# Designing a minibinder for a DUF6883 protein

The target is a DUF6883 domain-containing protein from Skermanella, possibly a single domain of the full protein. Its binding site combines a face of beta strands with neighboring helices and loops.

Target sequence: MNTVPNSHLAVVEESKIKEYLLSENHLTERNKSAYFRSFGFQADSSSIFSDALLLHLSTSNCISAASSEFGTKYIVKGPLLTPDGRNPQIKVVWFVARSTIIPRLVTAYPARGGQR

Starting binder, 93 residues: GLEEEELEEIVELFKSLIDDKEFLEELAEDEDGEEYIELYRDFARSFANINSEEFRELLRSGEMSLREIRRKFRRFRRFVRRSVREIIRDMKQ

Predicted complex (target, then binder):
Amino acid sequence: MNTVPNSHLAVVEESKIKEYLLSENHLTERNKSAYFRSFGFQADSSSIFSDALLLHLSTSNCISAASSEFGTKYIVKGPLLTPDGRNPQIKVVWFVARSTIIPRLVTAYPARGGQR
Amino acid sequence: GLEEEELEEIVELFKSLIDDKEFLEELAEDEDGEEYIELYRDFARSFANINSEEFRELLRSGEMSLREIRRKFRRFRRFVRRSVREIIRDMKQ
Repeated sequence: MNTVPNSHLAVVEESKIKEYLLSENHLTERNKSAYFRSFGFQADSSSIFSDALLLHLSTSNCISAASSEFGTKYIVKGPLLTPDGRNPQIKVVWFVARSTIIPRLVTAYPARGGQR
Repeated sequence: GLEEEELEEIVELFKSLIDDKEFLEELAEDEDGEEYIELYRDFARSFANINSEEFRELLRSGEMSLREIRRKFRRFRRFVRRSVREIIRDMKQ
């Protein structure tokens, strides 16, 4: 199984969760944010979502690693542990900038179009 | 001072990355363009936050001139655009 290097140091910014992935204020987030919220995630308990993403990173297969002069982008695919237990397959994008070893969350989305 | 003005130019370059009107108009042509625009802005903001200090330090240290920084920024913008297109392509599969 391919893993993202230094996954134990990975960072999920709270604002990424509250203002993007679980945000209720975006027109298109009716699709993406509603998708994640449909499994029981809530913006006001963002740590549950961030913990699930970090577990996903540590337990799932890295299906892509693309290096550049700016850093390396990783795509990780596997089941996301959800509050309602449905645990859908998702892809999560992580980036490690050239100047650091710390993976930082970029985005997440359903694998193969997802449910709902 | 002069160095402060040059560092401020780097800040403006990264702001222009986030508000890349030409690329955002390209994304808007898709029926799911609103989603892709949100992805782009979030991606660009994240990468600007990660990389802008490195660019400023390259100038501050004298390792690169402002002209070289502008060249590097153009490659960075291309990388950001390409990365977003790749993610969008993957979302559509």

The binder meets this site mainly through helices 3 and 4. All structures here are models, and effects on binding are predicted from them rather than measured. Each design changes the template, the best binder so far, and is compared with it.

## I50N + R75H

What do these changes do to the starting binder? They are strongly disfavored by the calculation. On helix 3, I50 lies against target R104, whereas asparagine shifts toward target A97 and S99. On helix 4, histidine loses arginine's salt bridge to target E69 and its contact with F70. Either loss could be responsible.

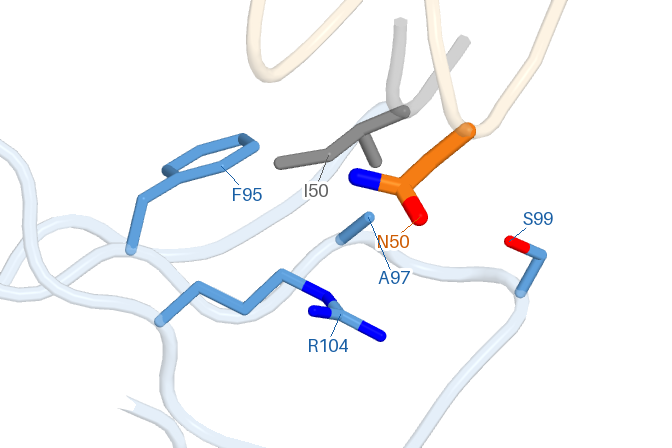
I50N near target F95, A97, S99 and R104, with the old side chain gray, the new one orange and target residues blue. The close-ups each come from a single predicted structure, whose polar contacts are dashed; the text goes by what most predictions agree on, which may be fewer bonds.

## I87A

How does a smaller side chain fare? It is predicted to bind better and becomes the template. On helix 4, isoleucine touches target V93 and Y109, while alanine only grazes Y109. Elsewhere, binder D42 gains a salt bridge to target K32, so removing bulk may let the helices settle more comfortably.

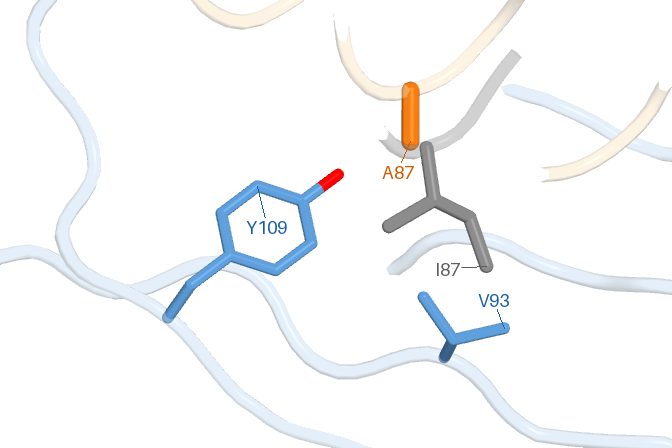
I87A with target V93 and Y109.

## F76W + D90F

What comes of these aromatic substitutions? The design scores far below the template. Tryptophan keeps the contact with target F70. Phenylalanine at 90 reaches target I63, S64 and I75 but gives up aspartate's salt bridge to target K91 and hydrogen bond to Y109. Binder D42 also loses its bonds to target K16. The new packing may not repay these polar losses.

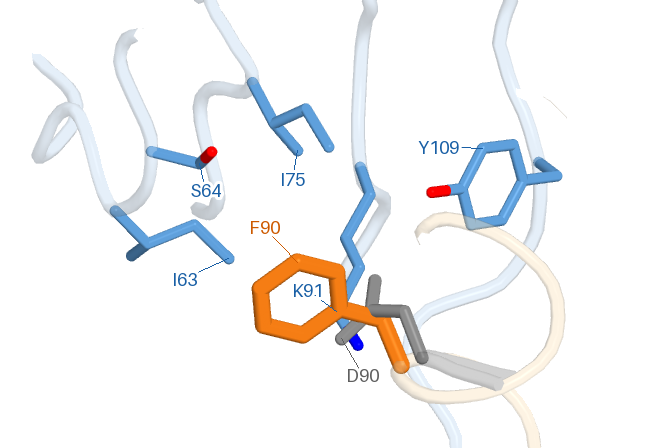
D90F among target I63, S64, I75, K91 and Y109.

## E34L + R45A

What if these charges leave helix 3? The pair is predicted to improve binding and is carried forward. E34 has no stable partner, but leucine rests against target loop residues L27 and T28. Alanine keeps arginine's contact with target Y20. The added nonpolar contact is a plausible cause, though neither change is tested alone.

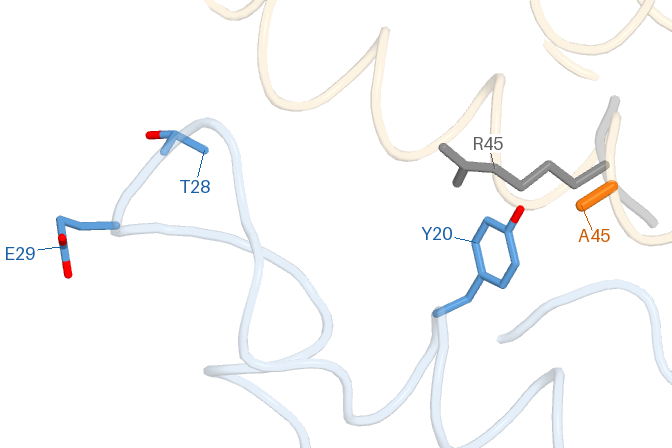
R45A near target Y20, T28 and E29.

## F47Y

Does an added hydroxyl matter? The design scores level with the template, which stays. Both rings sit against target F95 and V106, and the hydroxyl finds no evident partner.

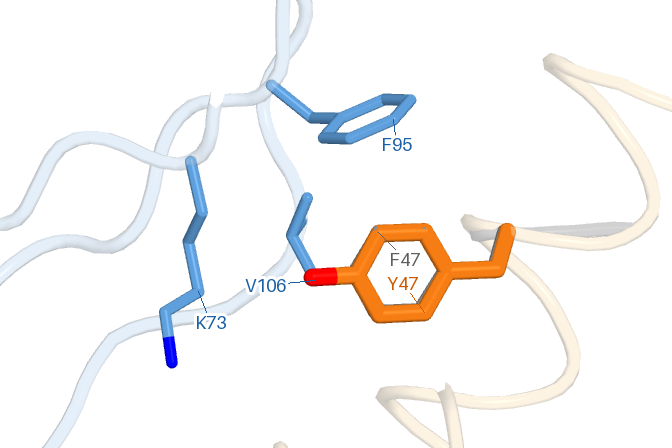
F47Y with target K73, F95 and V106.

## E38D + D42N

How do these conservative changes fare? They are predicted to impair binding. The shorter D38 loses glutamate's hydrogen bonds to target H26 and the L27 backbone. Neutral N42 still hydrogen-bonds to target K16 but cannot form aspartate's salt bridges to K16 and K32. Reach and charge may both matter here.

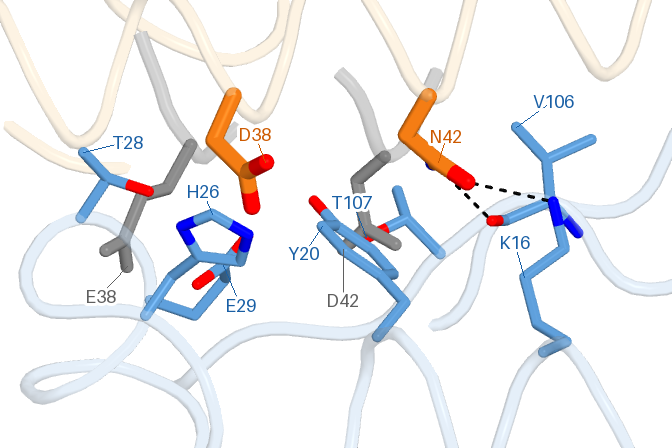
E38D + D42N near target K16, Y20, H26 and T107.

## F47Y + N51M

What happens when methionine accompanies the tyrosine? The calculation favors the pair, which becomes the template. Y47 keeps its contacts, while M51 settles against target F70 and F95, which asparagine only brushes. Binder E54 also gains a hydrogen bond to target S99. Since F47Y alone is neutral, the gain probably comes from methionine, whose flexible, nonpolar chain suits aromatic neighbors.

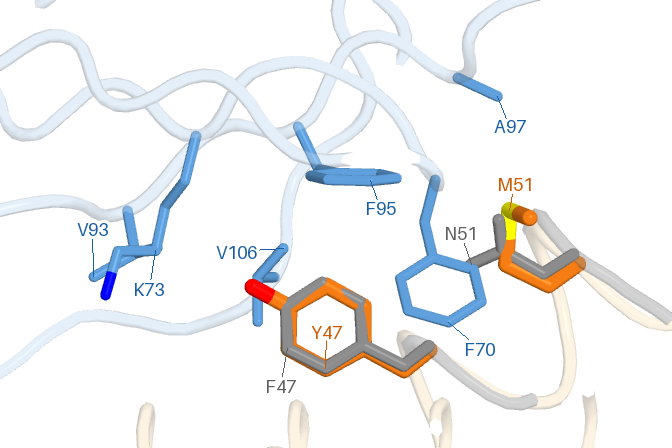
F47Y + N51M with target F70, F95 and V106.

## S46Y + M91Q

What is the effect of this pair? It is predicted to bind much worse. Tyrosine touches target F95, R104 and V106 but loses serine's hydrogen bonds to target K16 and the V106 backbone. On helix 4, glutamine still meets target Y109, as methionine does. Binder L34 and I37 lose hold of target L27, suggesting that the bulky ring displaces helix 3.

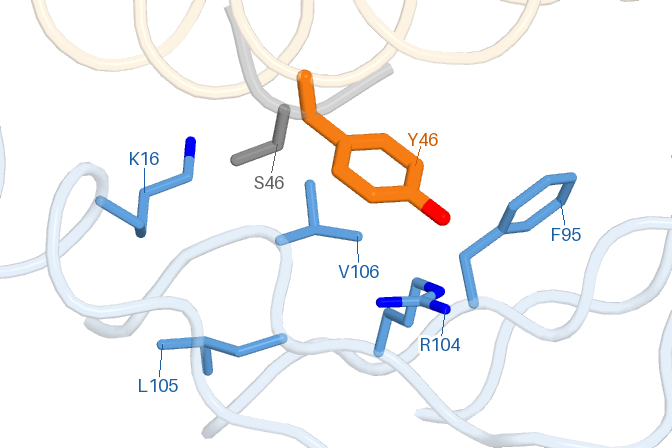
S46Y near target K16, F95, R104 and V106.

## R41E + F79K

How does the binder take these charges? It scores far below the template. Position 41 on helix 3 is marginal to the interface before and after. On helix 4, F79 contacts target S68, F70 and F95, whereas lysine retains only F70. A charge in this aromatic patch is the likelier problem.

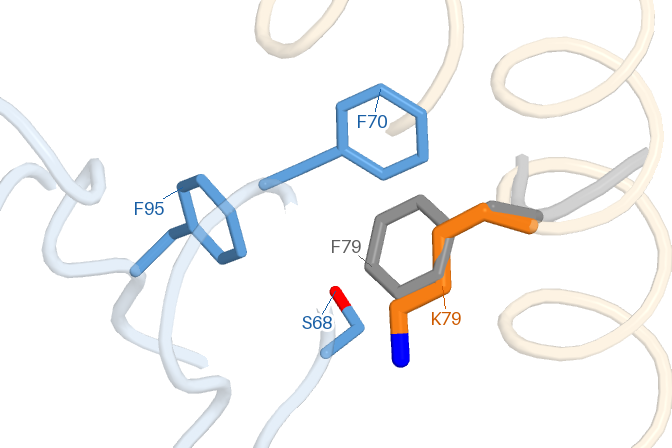
F79K with target S68, F70 and F95.

## D42K

What does reversing this charge do? It is disfavored by the calculation. Lysine keeps the contact with target Y20 but loses the salt bridges to K16 and K32 and the hydrogen bond to T107. A positive side chain is probably repelled by those target lysines.

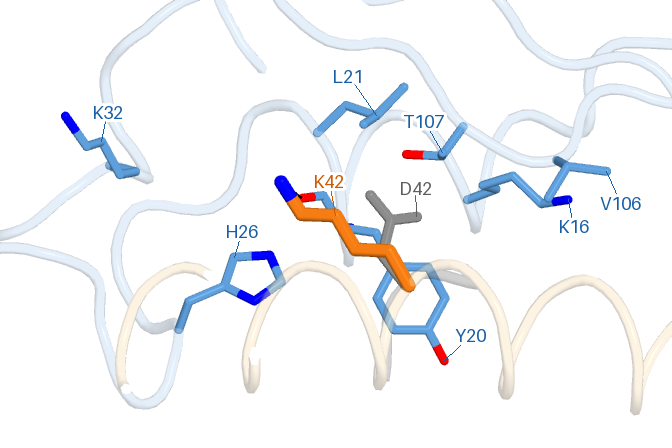
D42K near target K16, Y20, K32 and T107.

## A45F + M51E

Where does this combination land? It scores below the template. F45 adds contact with target K16 while keeping Y20, but E51 hardly reaches target F70 and F95. Binder L34 also loses target L27 and T28. Glutamate likely suits the aromatic patch poorly, although the larger residue at 45 may contribute.

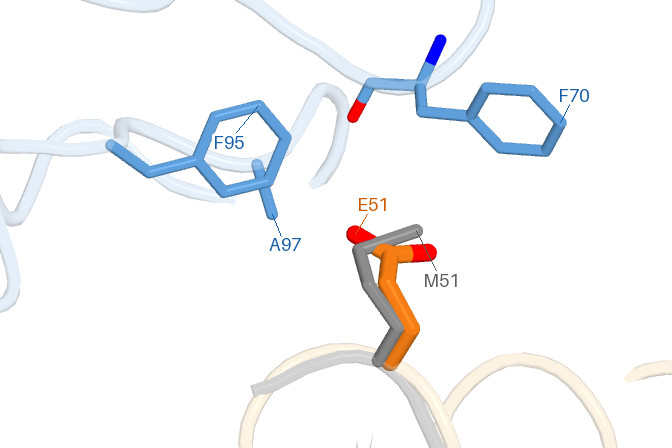
M51E with target F70, F95 and A97.

## F79Y + S83M

Do larger residues on helix 4 make a difference? Predicted binding is essentially unchanged, so the template stays. Tyrosine preserves the ring's contacts with target S68, F70 and F95. Methionine leans on target K73, which serine only skims, with no evident net benefit.

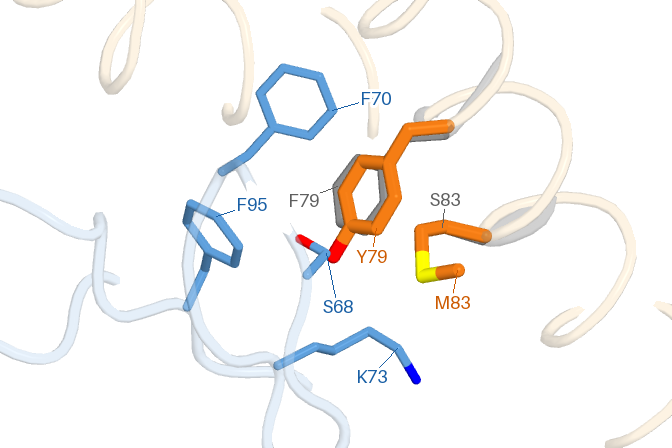
F79Y + S83M with target S68, F70, K73 and F95.

## R75N + Q93H

What follows from these polar swaps? The design scores about the same and is not kept. N75 loses the salt bridge to target E69, and the binder's terminal H93 loses backbone hydrogen bonds to target G113 and G114. These contacts appear dispensable, which points toward I50N as the costlier half of I50N + R75H.

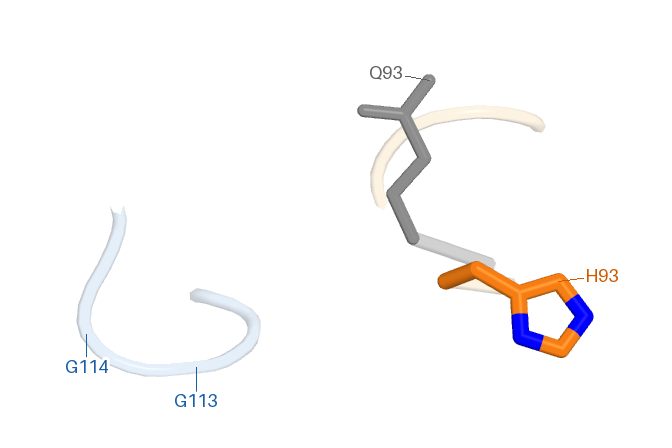
Q93H with target G113 and G114.

## E54D

Does shortening this acid matter? The calculation shows no clear preference, and E54 stays. From helix 3, either side chain hydrogen-bonds to target S99.

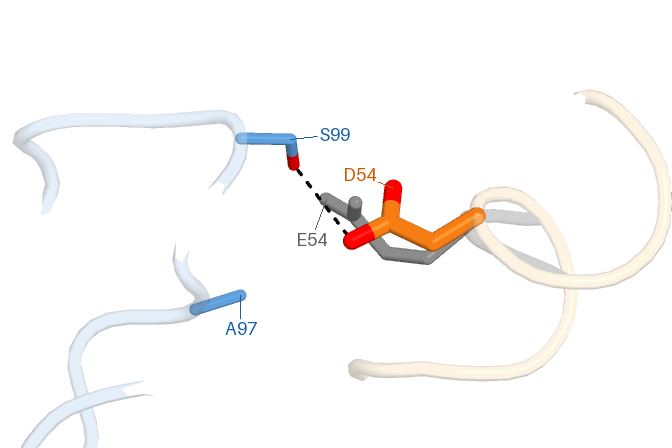
E54D with target A97 and S99.

## I18F + D90W

What do rings at these positions bring? The design is predicted to bind worse. On helix 1, F18 just brushes target Y20, where isoleucine has no lasting contact. W90 reaches target I63, S64 and I75 but forfeits the salt bridge to target K91 and hydrogen bond to Y109. The resemblance to D90F suggests that aspartate suits this spot, though neither change is isolated.

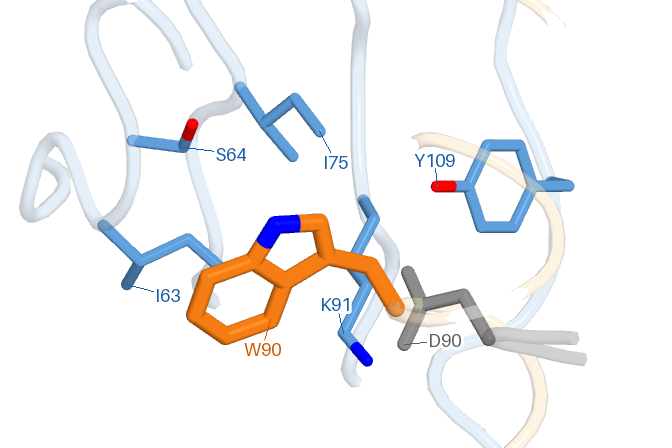
D90W among target I63, S64, I75, K91 and Y109.

## K92S

What about serine at the end of helix 4? It scores on a par with the template and is not adopted. Neither side chain makes a lasting contact with the target.

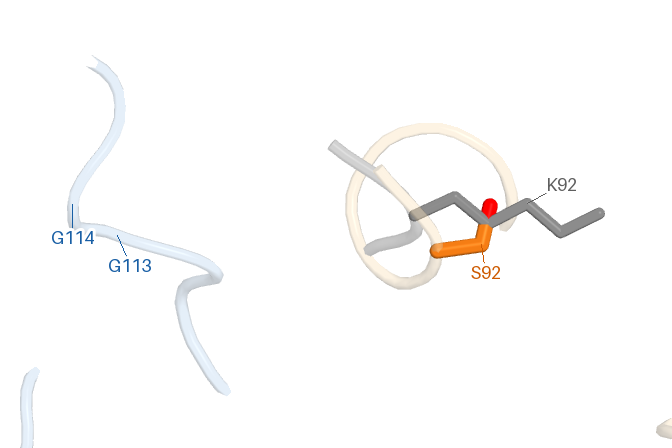
K92S near target G113 and G114.

## What this target wants from a binder

The best design is E34L + R45A + F47Y + N51M + I87A. It scores far above the starting binder, and its predicted interface is confident.

Final sequence: GLEEEELEEIVELFKSLIDDKEFLEELAEDEDGLEYIELYRDFAASYANIMSEEFRELLRSGEMSLREIRRKFRRFRRFVRRSVREAIRDMKQ

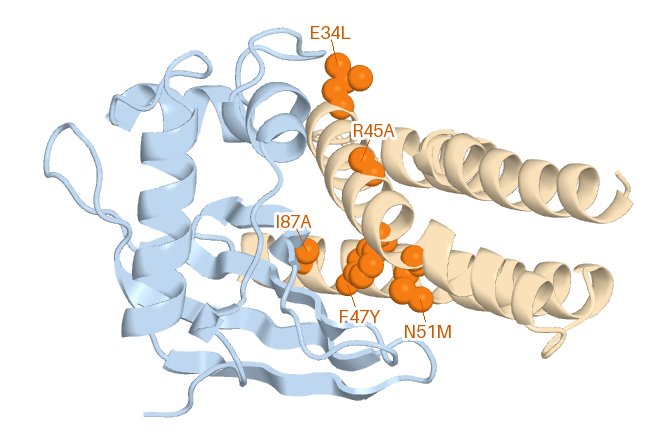
The final complex, with the target pale blue, the binder pale orange and side chains that differ from the start as orange spheres.

The predictions favor nonpolar cover for the target's F70, F95 and V106: binder F43, phenylalanine or tyrosine at 47 and 79, isoleucine at 50 and methionine at 51. Leucine at binder position 34 extends the interface to target L27 and T28. Small side chains suit binder position 87 and possibly 45.

Around this packing, they favor specific polar partners. The clearest is binder D42, facing target K16 and K32. Evidence from paired changes also supports binder E38 reaching target H26, S46 bonding to target K16 and V106, and D90 pairing with target K91 and Y109.

The calculation disfavors lysine at binder position 42, and designs with charges at 51 or 79 or aromatic rings at 46 or 90. Extra contact is generally not predicted to pay when it displaces a well-placed salt bridge or hydrogen bond in the main interface.